# Reshaping a minibinder for a MaoC family dehydratase

The target is a MaoC family dehydratase from Alphaproteobacteria, possibly one domain of a larger protein.

Target sequence: MLVDQPAIDAYARITGDFNPIHLDPVFAATTPMHGIIAHGTMSLGLIWQMIARNLGTPAAAARMTVRFVSPVRPGDRIVAGGAEACDGRHSIWVKNQKDEFVIHGHLEVGGQAERRKAAT

The starting 91-residue minibinder: QLSPGQKELKQDGIPIVADFKKKQAEMTFDLGDPQAVLFLKMVAKAAESVQKGPGLEDVPGLEEIRRVFRKFKKITDLLDAALAGIPIDDQ

Here is the predicted structure of the unmutated complex.
């Protein structure tokens, strides 16, 4: 997903989230970020698209924890990814075009995974 | 437990921990909670609409997306404040 300023502006209109840190370059320049950042939920949306597509409806015992570790800037390209771990815990992430984490987290499937290990 | 410079907020069963010094945040979603799934579904739907490039009048479920974002505004405000490194008062 390319996150340019037109994409950020469209996301603001769709969600109704008009925080000036996303839309006003003069205001954004005064912040510790020294420029516009995208809505954090844009990146979270890619994770849920991946989960819904690849895992279907998660089991009721599932829990998702995500850390937002870096902002997305206008012009960044972001992509969601994931990997299975051997303990019933799935690594999930969003990375930018430099292979840097934007979001890093885990999806935990509760006691159902342990019960499967007890059989065959 | 929170470290110095962190703020925690929980809305409708969705906790968020903001770290304004690191410009980071952490969220946890119980996927058995319909409100958590509703939030994630609407966030994903908003991102998808941007990816497809529709006009506002062509966005399916636009009113529902906006309603859900208004409902969870405190969480999304804290997330953005954390990423921007702008501490906000506990309101």
């Amino acid at each position: 997903m390319l996150v340019d300023q037109p994409a950020i502006d469209a996301y603001a209109r769709i969600t109704g989230d008009f925080n000036p840190i996303h839309l006003d370059p003069v205001f954004a320049a005064t912040t510790p970020m020294h420029g516009i950042i995208a809505h954090g939920t844009m990146s979270l949306g890619l994770i849920w698209q991946m989960i819904a597509r690849n895992l279907g409806t998660p089991a009721a015992a599932a829990r998702m924890t995500v850390r937002f570790v870096s902002p997305v800037r206008p012009g960044d390209r972001i992509v969601a990814g994931g990997a299975e771990a051997c303990d019933g815990r799935h690594s999930i992430w969003v990375k930018n075009q430099k292979d840097e984490f934007v979001i890093h987290g885990h999806l935990e499937v509760g006691g159902q995974a342990e019960r499967r290990k007890a059989a065959t | 437990q929170l470290s110095p410079g962190q703020k925690e907020l929980k809305q409708d069963g969705i906790p968020i921990v903001a770290d304004f010094k690191k410009k980071q945040a952490e969220m946890t979603f119980d996927l058995g909670d319909p409100q958590a799934v509703l939030f994630l579904k609407m966030v994903a739907k908003a991102a998808e609409s941007v990816q497809k490039g529709p006009g506002l009048e062509d966005v399916p479920g636009l009113e529902e997306i906006r309603r859900v974002f208004r409902k969870f505004k405190k969480i999304t405000d804290l997330l953005d404040a954390a990423l921007a490194g702008i501490p906000i008062d506990d309101q």

The site includes a target strand running from R63 to F68, a helix bearing T41, L44 and W48, and another bearing Y11 and I14. The binder meets it with a strand, two helices and loops. All structures and binding outcomes here come from computation, not measurement.

## Step 1: Q24E/A47V/G53E/D77K

Binder Q24 touches target F68 and V69, A47 meets target G45, D77 sits near target D17, and G53 has no lasting partner. This mutant is predicted to show enhanced binding and becomes the working design.

V47 reaches target M1, Y11, M42 and G45, while E24 keeps only V69. E53 and K77 make no stable contact. Fuller hydrophobic packing and relief of aspartate repulsion may both contribute.

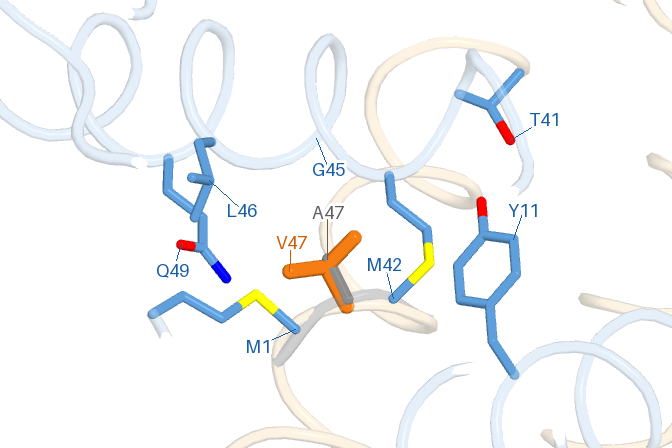
A47V near target M1, Y11, M42 and G45, with the old side chain gray, the new orange and target residues blue. Each close-up shows one of several predicted models, with close polar atoms joined by dashes; the text counts only contacts that most of the models share.

## Step 2: F29R/A46Q/V59Y/F69Y

Binder F29 lies against target L44 and M64, while A46, V59 and F69 touch target Y11, I14 and T15, respectively. Here, predicted binding gets much worse.

R29 keeps only its backbone hydrogen bond to target M64, Q46 shifts to I14 and T15, and Y59 disengages. Y69 gains a hydrogen bond to target T41, but disturbed hydrophobic packing probably outweighs it.

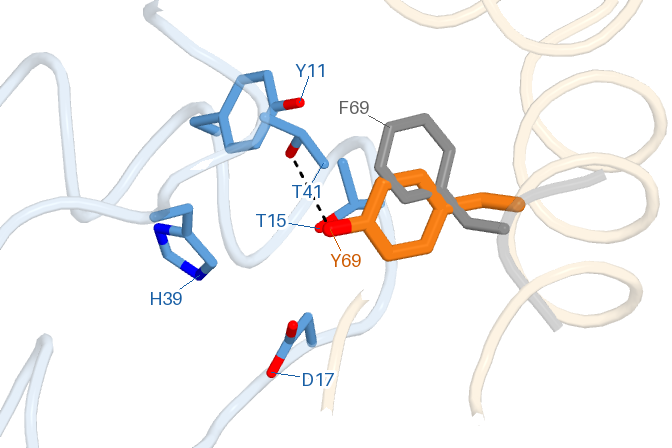
F69Y near target T15, D17 and T41.

## Step 3: V43L/T76I

Binder V43 contacts target T41 and L44, and T76 grazes target D17 and T41. The variant is likely on par with the working design, which is retained.

L43 keeps the same partners and I76 settles against target T41, but binder V47 loses target Y11. These shifts may cancel.

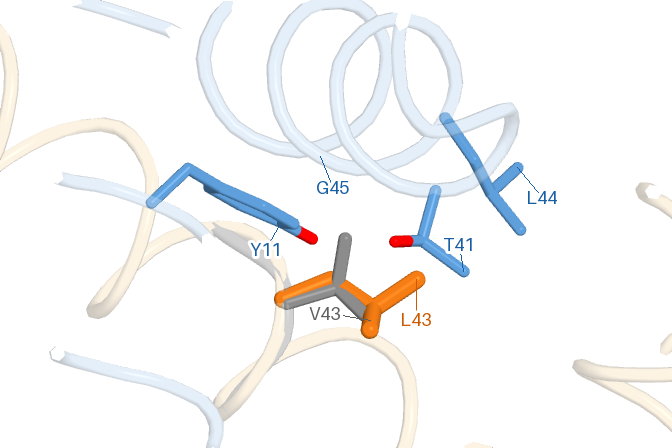
V43L near target T41 and L44.

## Step 4: T28E/K41F

Binder T28 rests against target R63, and K41 brushes target W48. The predicted outcome is unchanged affinity, and neither change is kept.

E28 only skims the target strand, and F41 remains marginal to W48, suggesting that both positions are peripheral.

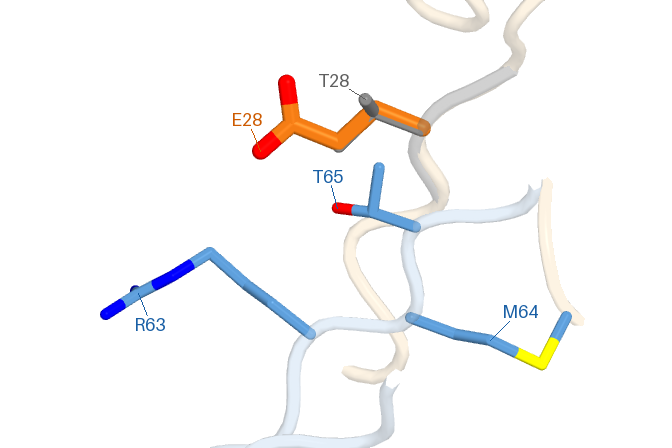
T28E beside target R63, M64 and T65.

## Step 5: T28S/L31I/R66E/L79F

Binder T28 touches target R63, and L31 meets target W48, A62 and M64. Binder R66 hydrogen-bonds to the target R13 backbone, and L79 contacts target G40 and F68. With these changes, modelled affinity falls.

S28 hydrogen-bonds to target T65, I31 trades M64 for P58, E66 loses its hydrogen bond, and F79 adds T41. The lost bond or the extra bulk at binder position 79 could be responsible.

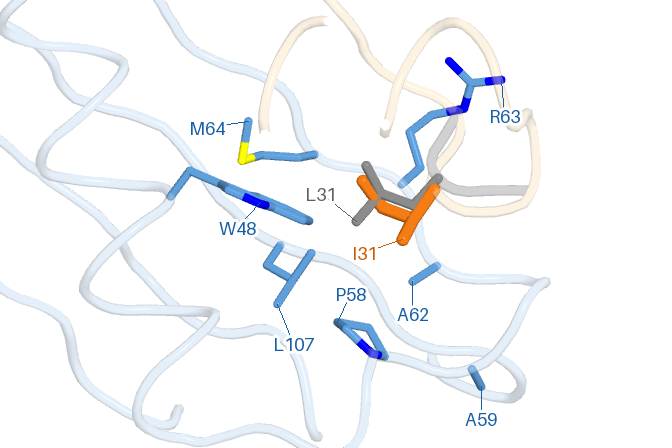
L31I near target W48, P58, A62 and M64.

## Step 6: T28K/V50E/D80M/L83W

Binder T28 meets target R63, and V50 contacts target M1, A7, A10 and Y11. Binder D80 hydrogen-bonds to target H22 and the G40 backbone, while L83 grazes the surface around target F68. The binder bearing these changes is predicted to underperform the working design.

W83 spreads across that surface and K28 moves to target T65. However, M80 loses its hydrogen bonds, and E50 loses target M1 while bringing charge to a hydrophobic patch. Either could outweigh the added packing.

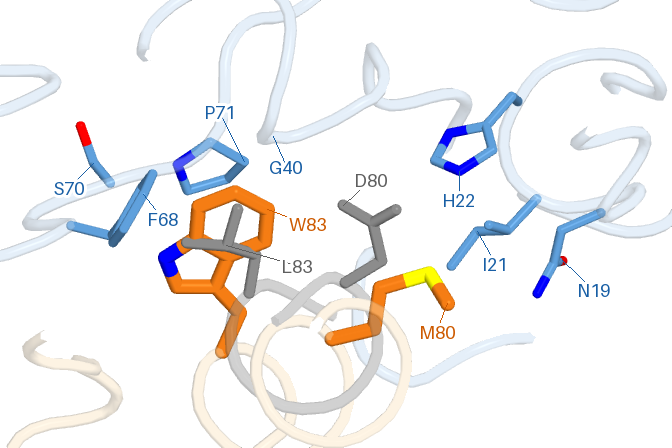
L83W and D80M near target H22, G40 and F68.

## Step 7: E24Q/A25V

Binder E24 touches target V69, and A25 pairs its backbone with target F68. This mutant's predicted binding is preserved, so the working design stands.

Q24 keeps V69, and V25 adds side-chain contact with F68. Backbone pairing, which survives, probably matters more here.

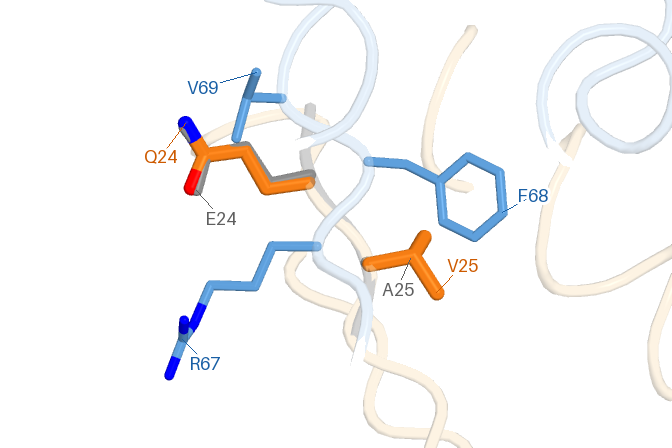
A25V and E24Q beside target R67, F68 and V69.

## Step 8: P15V/Q51E

Binder P15 has no consistent target contact, while Q51 touches target M1 and hydrogen-bonds to target Q49. For this pair, predicted binding gets better, and both changes enter the working design.

E51 keeps the same partners and V15 remains unengaged, so the contacts do not explain the gain. Valine may suit the binder's own strand better than proline, which lacks a backbone amide hydrogen.

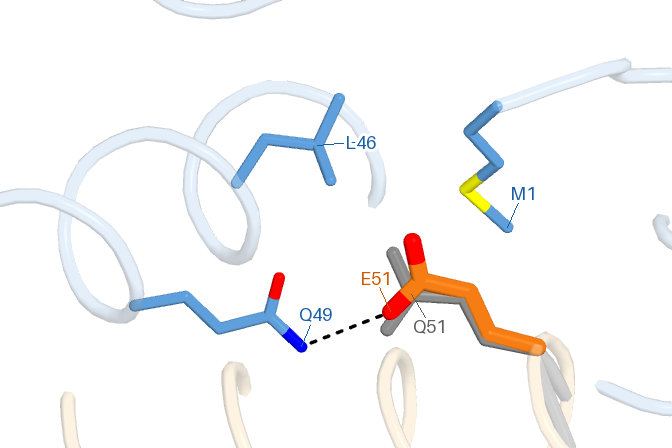
Q51E near target M1, L46 and Q49.

## Step 9: E24Q/F29H/G32D/F39Y

Binder E24 now forms a salt bridge with target R67, and F29 contacts target L44 and M64. Binder G32 pairs with the target A60 backbone, and F39 brushes target T41 and L44. The variant likely binds as tightly as the working design and is set aside.

Q24 loses its salt bridge, while D32 exchanges backbone pairing for one with target R115. H29 loses L44 but adds a hydrogen bond to the M64 backbone, and Y39 stays marginal. Gains and losses seem to balance.

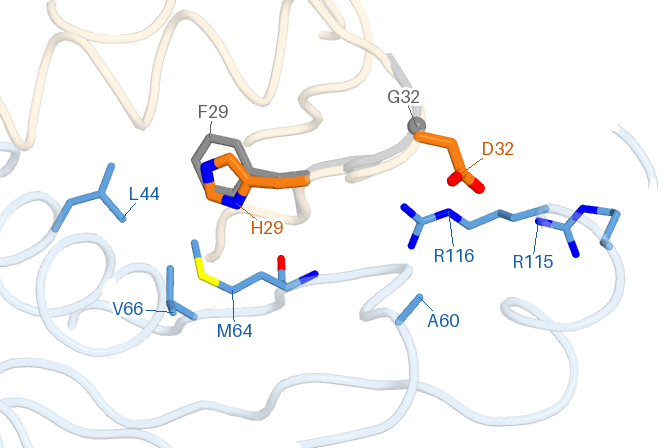
F29H and G32D near target L44, A60, M64 and R115.

## Step 10: E8K/E24Q/T28E/R66K

Binder E8 has no regular partner. E24 pairs with target R67, T28 touches target R63, and R66 bonds to the target R13 backbone. No change in affinity is predicted, and nothing is carried forward.

K8 stays unengaged, and K66 gives up the hydrogen bond for contact with target I14. E28 forms a salt bridge with R63, perhaps offsetting the one Q24 loses.

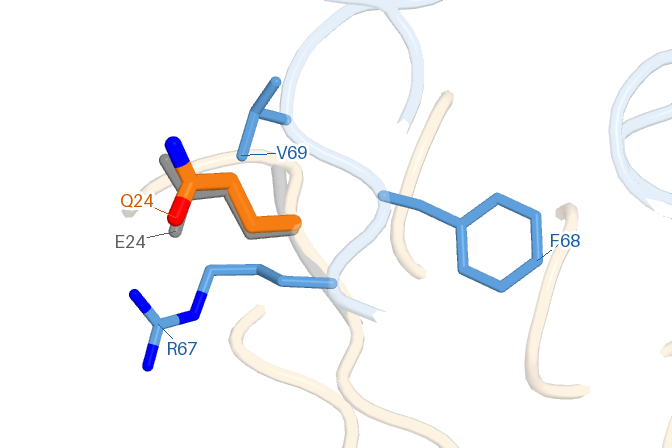
E24Q beside target R67, F68 and V69.

## Step 11: E24L/T28L

Binder E24 engages target R67 and V69, and T28 meets target R63. With both replaced by leucine, computed affinity falls sharply.

The variant cannot be placed reliably on the target, so there are no trustworthy contacts to explain the drop.

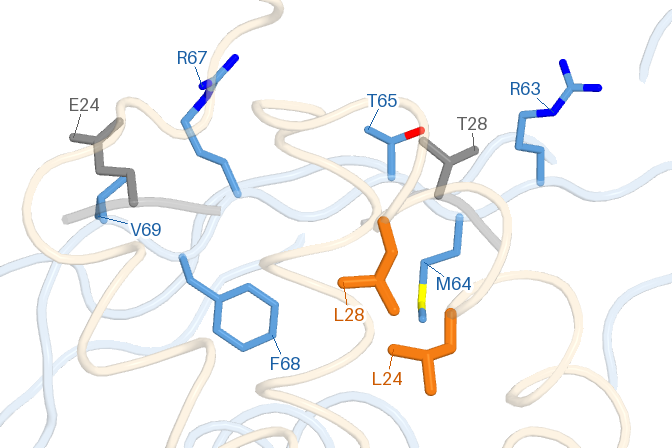
T28L and E24L, overlaid on the earlier design's pose, near target R63 and R67.

## Step 12: A25E/L40F

Binder A25 pairs with the target F68 backbone, and L40 nestles against target L44, W48 and M64. The binder bearing these changes is predicted to underperform the working design by a wide margin.

E25 retains the pairing and touches F68, while F40 keeps leucine's partners. Charge against an aromatic ring or crowding by phenylalanine might be costly, though neither is evident from contacts alone.

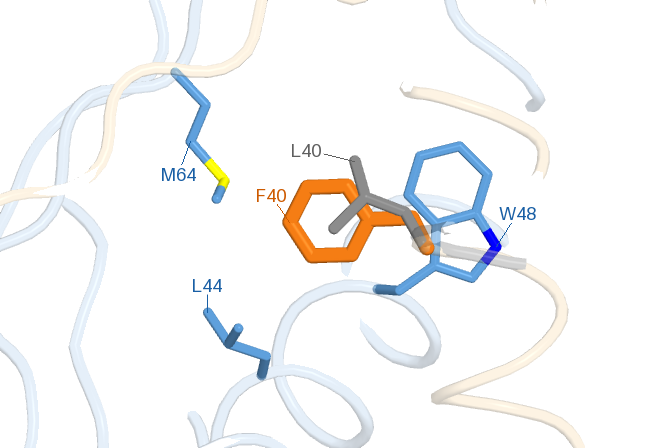
L40F against target L44, W48 and M64.

## Step 13: K23R/A25E/F29M/L79F

Binder K23 touches target P32 and M33, and A25 pairs with target F68. Binder F29 meets target L44 and M64, and L79 meets target G40 and F68. This mutant's predicted binding is greatly diminished.

R23 withdraws, E25 again abuts F68, M29 loses L44, and F79 trades G40 for T41. A25E and L79F have each accompanied an earlier loss, which makes them suspects, though neither is isolated.

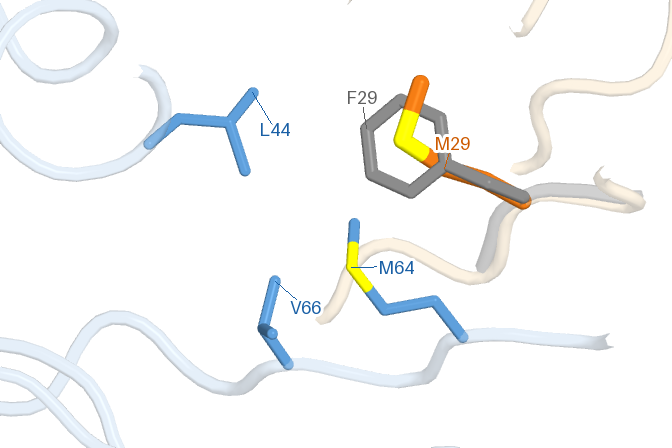
F29M near target L44, M64 and V66.

## Step 14: E26S/A46W

Binder E26 touches target T65 and forms a salt bridge with R67, while A46 rests on target Y11. In this case, predicted binding gets worse.

S26 loses both interactions. W46 reaches target M1 and M42, which binder V47 loses, so the large ring may simply displace existing packing.

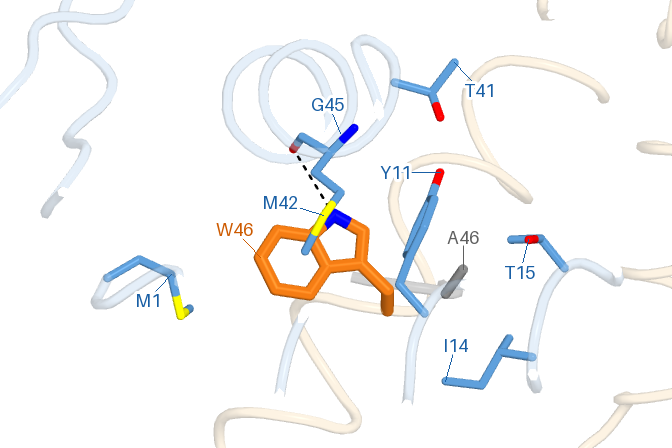
A46W near target M1, Y11 and M42.

## Step 15: E24F/F29M/K41I/L56V

Binder E24 engages target R67 and V69, and F29 meets target L44 and M64. Binder K41 skims target W48, and L56 touches target R13 and I14. The variant is likely level with the working design, which stays.

F24 lies against R67, M29 again loses L44, and I41 and V56 keep their predecessors' contacts. F29M is tolerated here, so it probably does not explain step 13 alone.

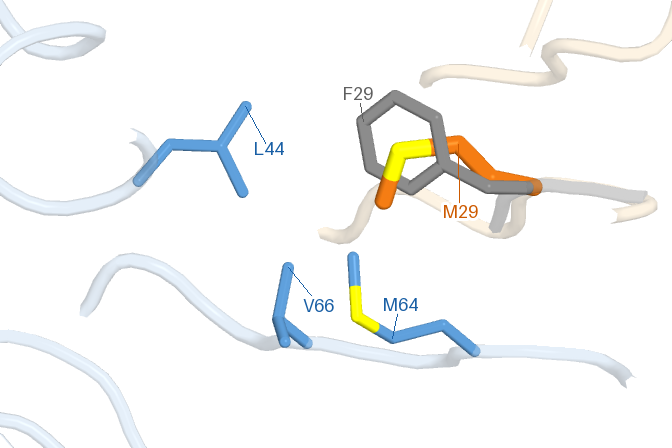
F29M beside target L44, M64 and V66.

## Step 16: L31I/L62R

Binder L31 contacts target W48 and A62 through M64, and binder L62 touches target I14. Predicted affinity is unchanged, and the pair is not adopted.

I31 again trades M64 for P58, and R62 still meets I14, plausibly through its hydrocarbon stem. This shifts suspicion in step 5 away from L31I.

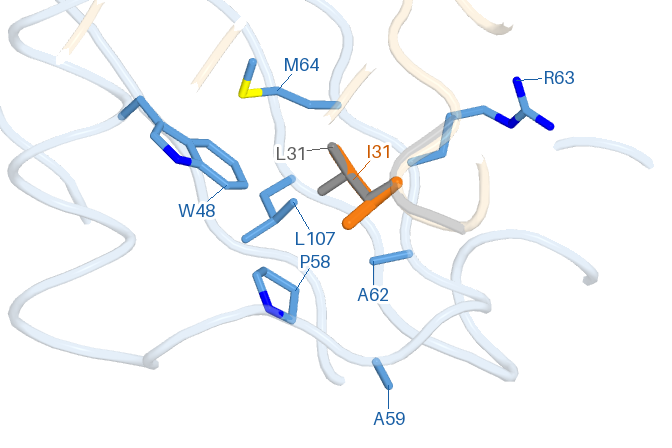
L31I near target W48, P58, A62 and M64.

## Step 17: L31W/F69Q/D80H/G85M

Binder L31 sits against target W48, F69 touches target T15, D80 bonds to target H22 and G40, and G85 grazes target P32. With these replacements, modelled affinity falls.

W31 extends to target I51, P58 and L107, Q69 keeps T15, H80 preserves the hydrogen bonds, and M85 engages P32. The added contacts do not explain the loss, although binder L40 losing target L44 hints at crowding.

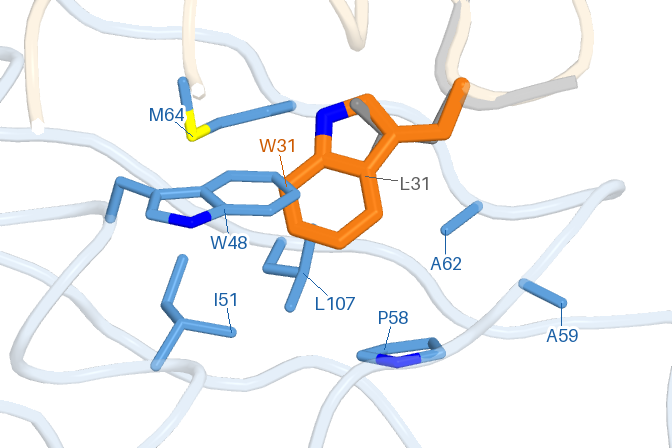
L31W near target W48, I51, P58 and L107.

## What the target wants

The best design by prediction combines steps 1 and 8, giving P15V/Q24E/A47V/Q51E/G53E/D77K, and its modelled interface is confident.

Final sequence: QLSPGQKELKQDGIVIVADFKKKEAEMTFDLGDPQAVLFLKMVAKAVESVEKEPGLEDVPGLEEIRRVFRKFKKITKLLDAALAGIPIDDQ

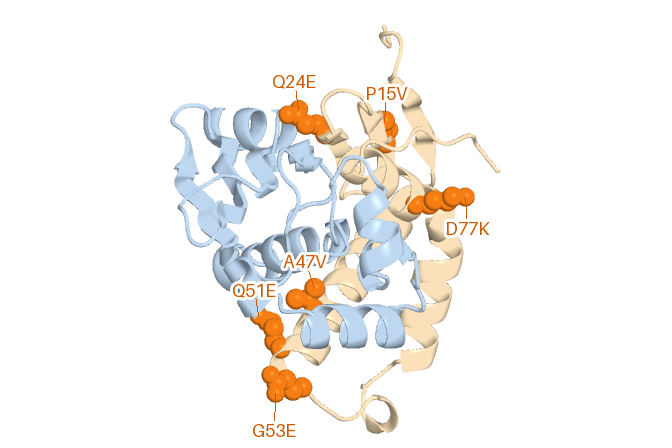
The final complex, with the target pale blue, the binder pale orange and changed side chains as orange spheres.

The predictions favor keeping the backbone pairing of binder A25, M27, F29 and L31 with target F68, V66, M64 and A62. They favor moderately sized hydrophobic side chains at binder 31, 40 and 43 against the target's L44 and W48 surface, and valines at 47 and 50 against target M1 and Y11. Binder 29 accepts phenylalanine, methionine or histidine.

Among polar binder residues, the preferred design retains E26 opposite target R67, E51 opposite Q49, and D80 bonded to H22 and G40, while dropping the acid at 77 near target D17.

The predictions discourage glutamate at binder 25 or 50, arginine at 29, extra bulk at 31, 40, 46 or 79, replacement of F69 or D80, and paired leucines at 24 and 28. Because every step combines changes, these single-position preferences remain inferences.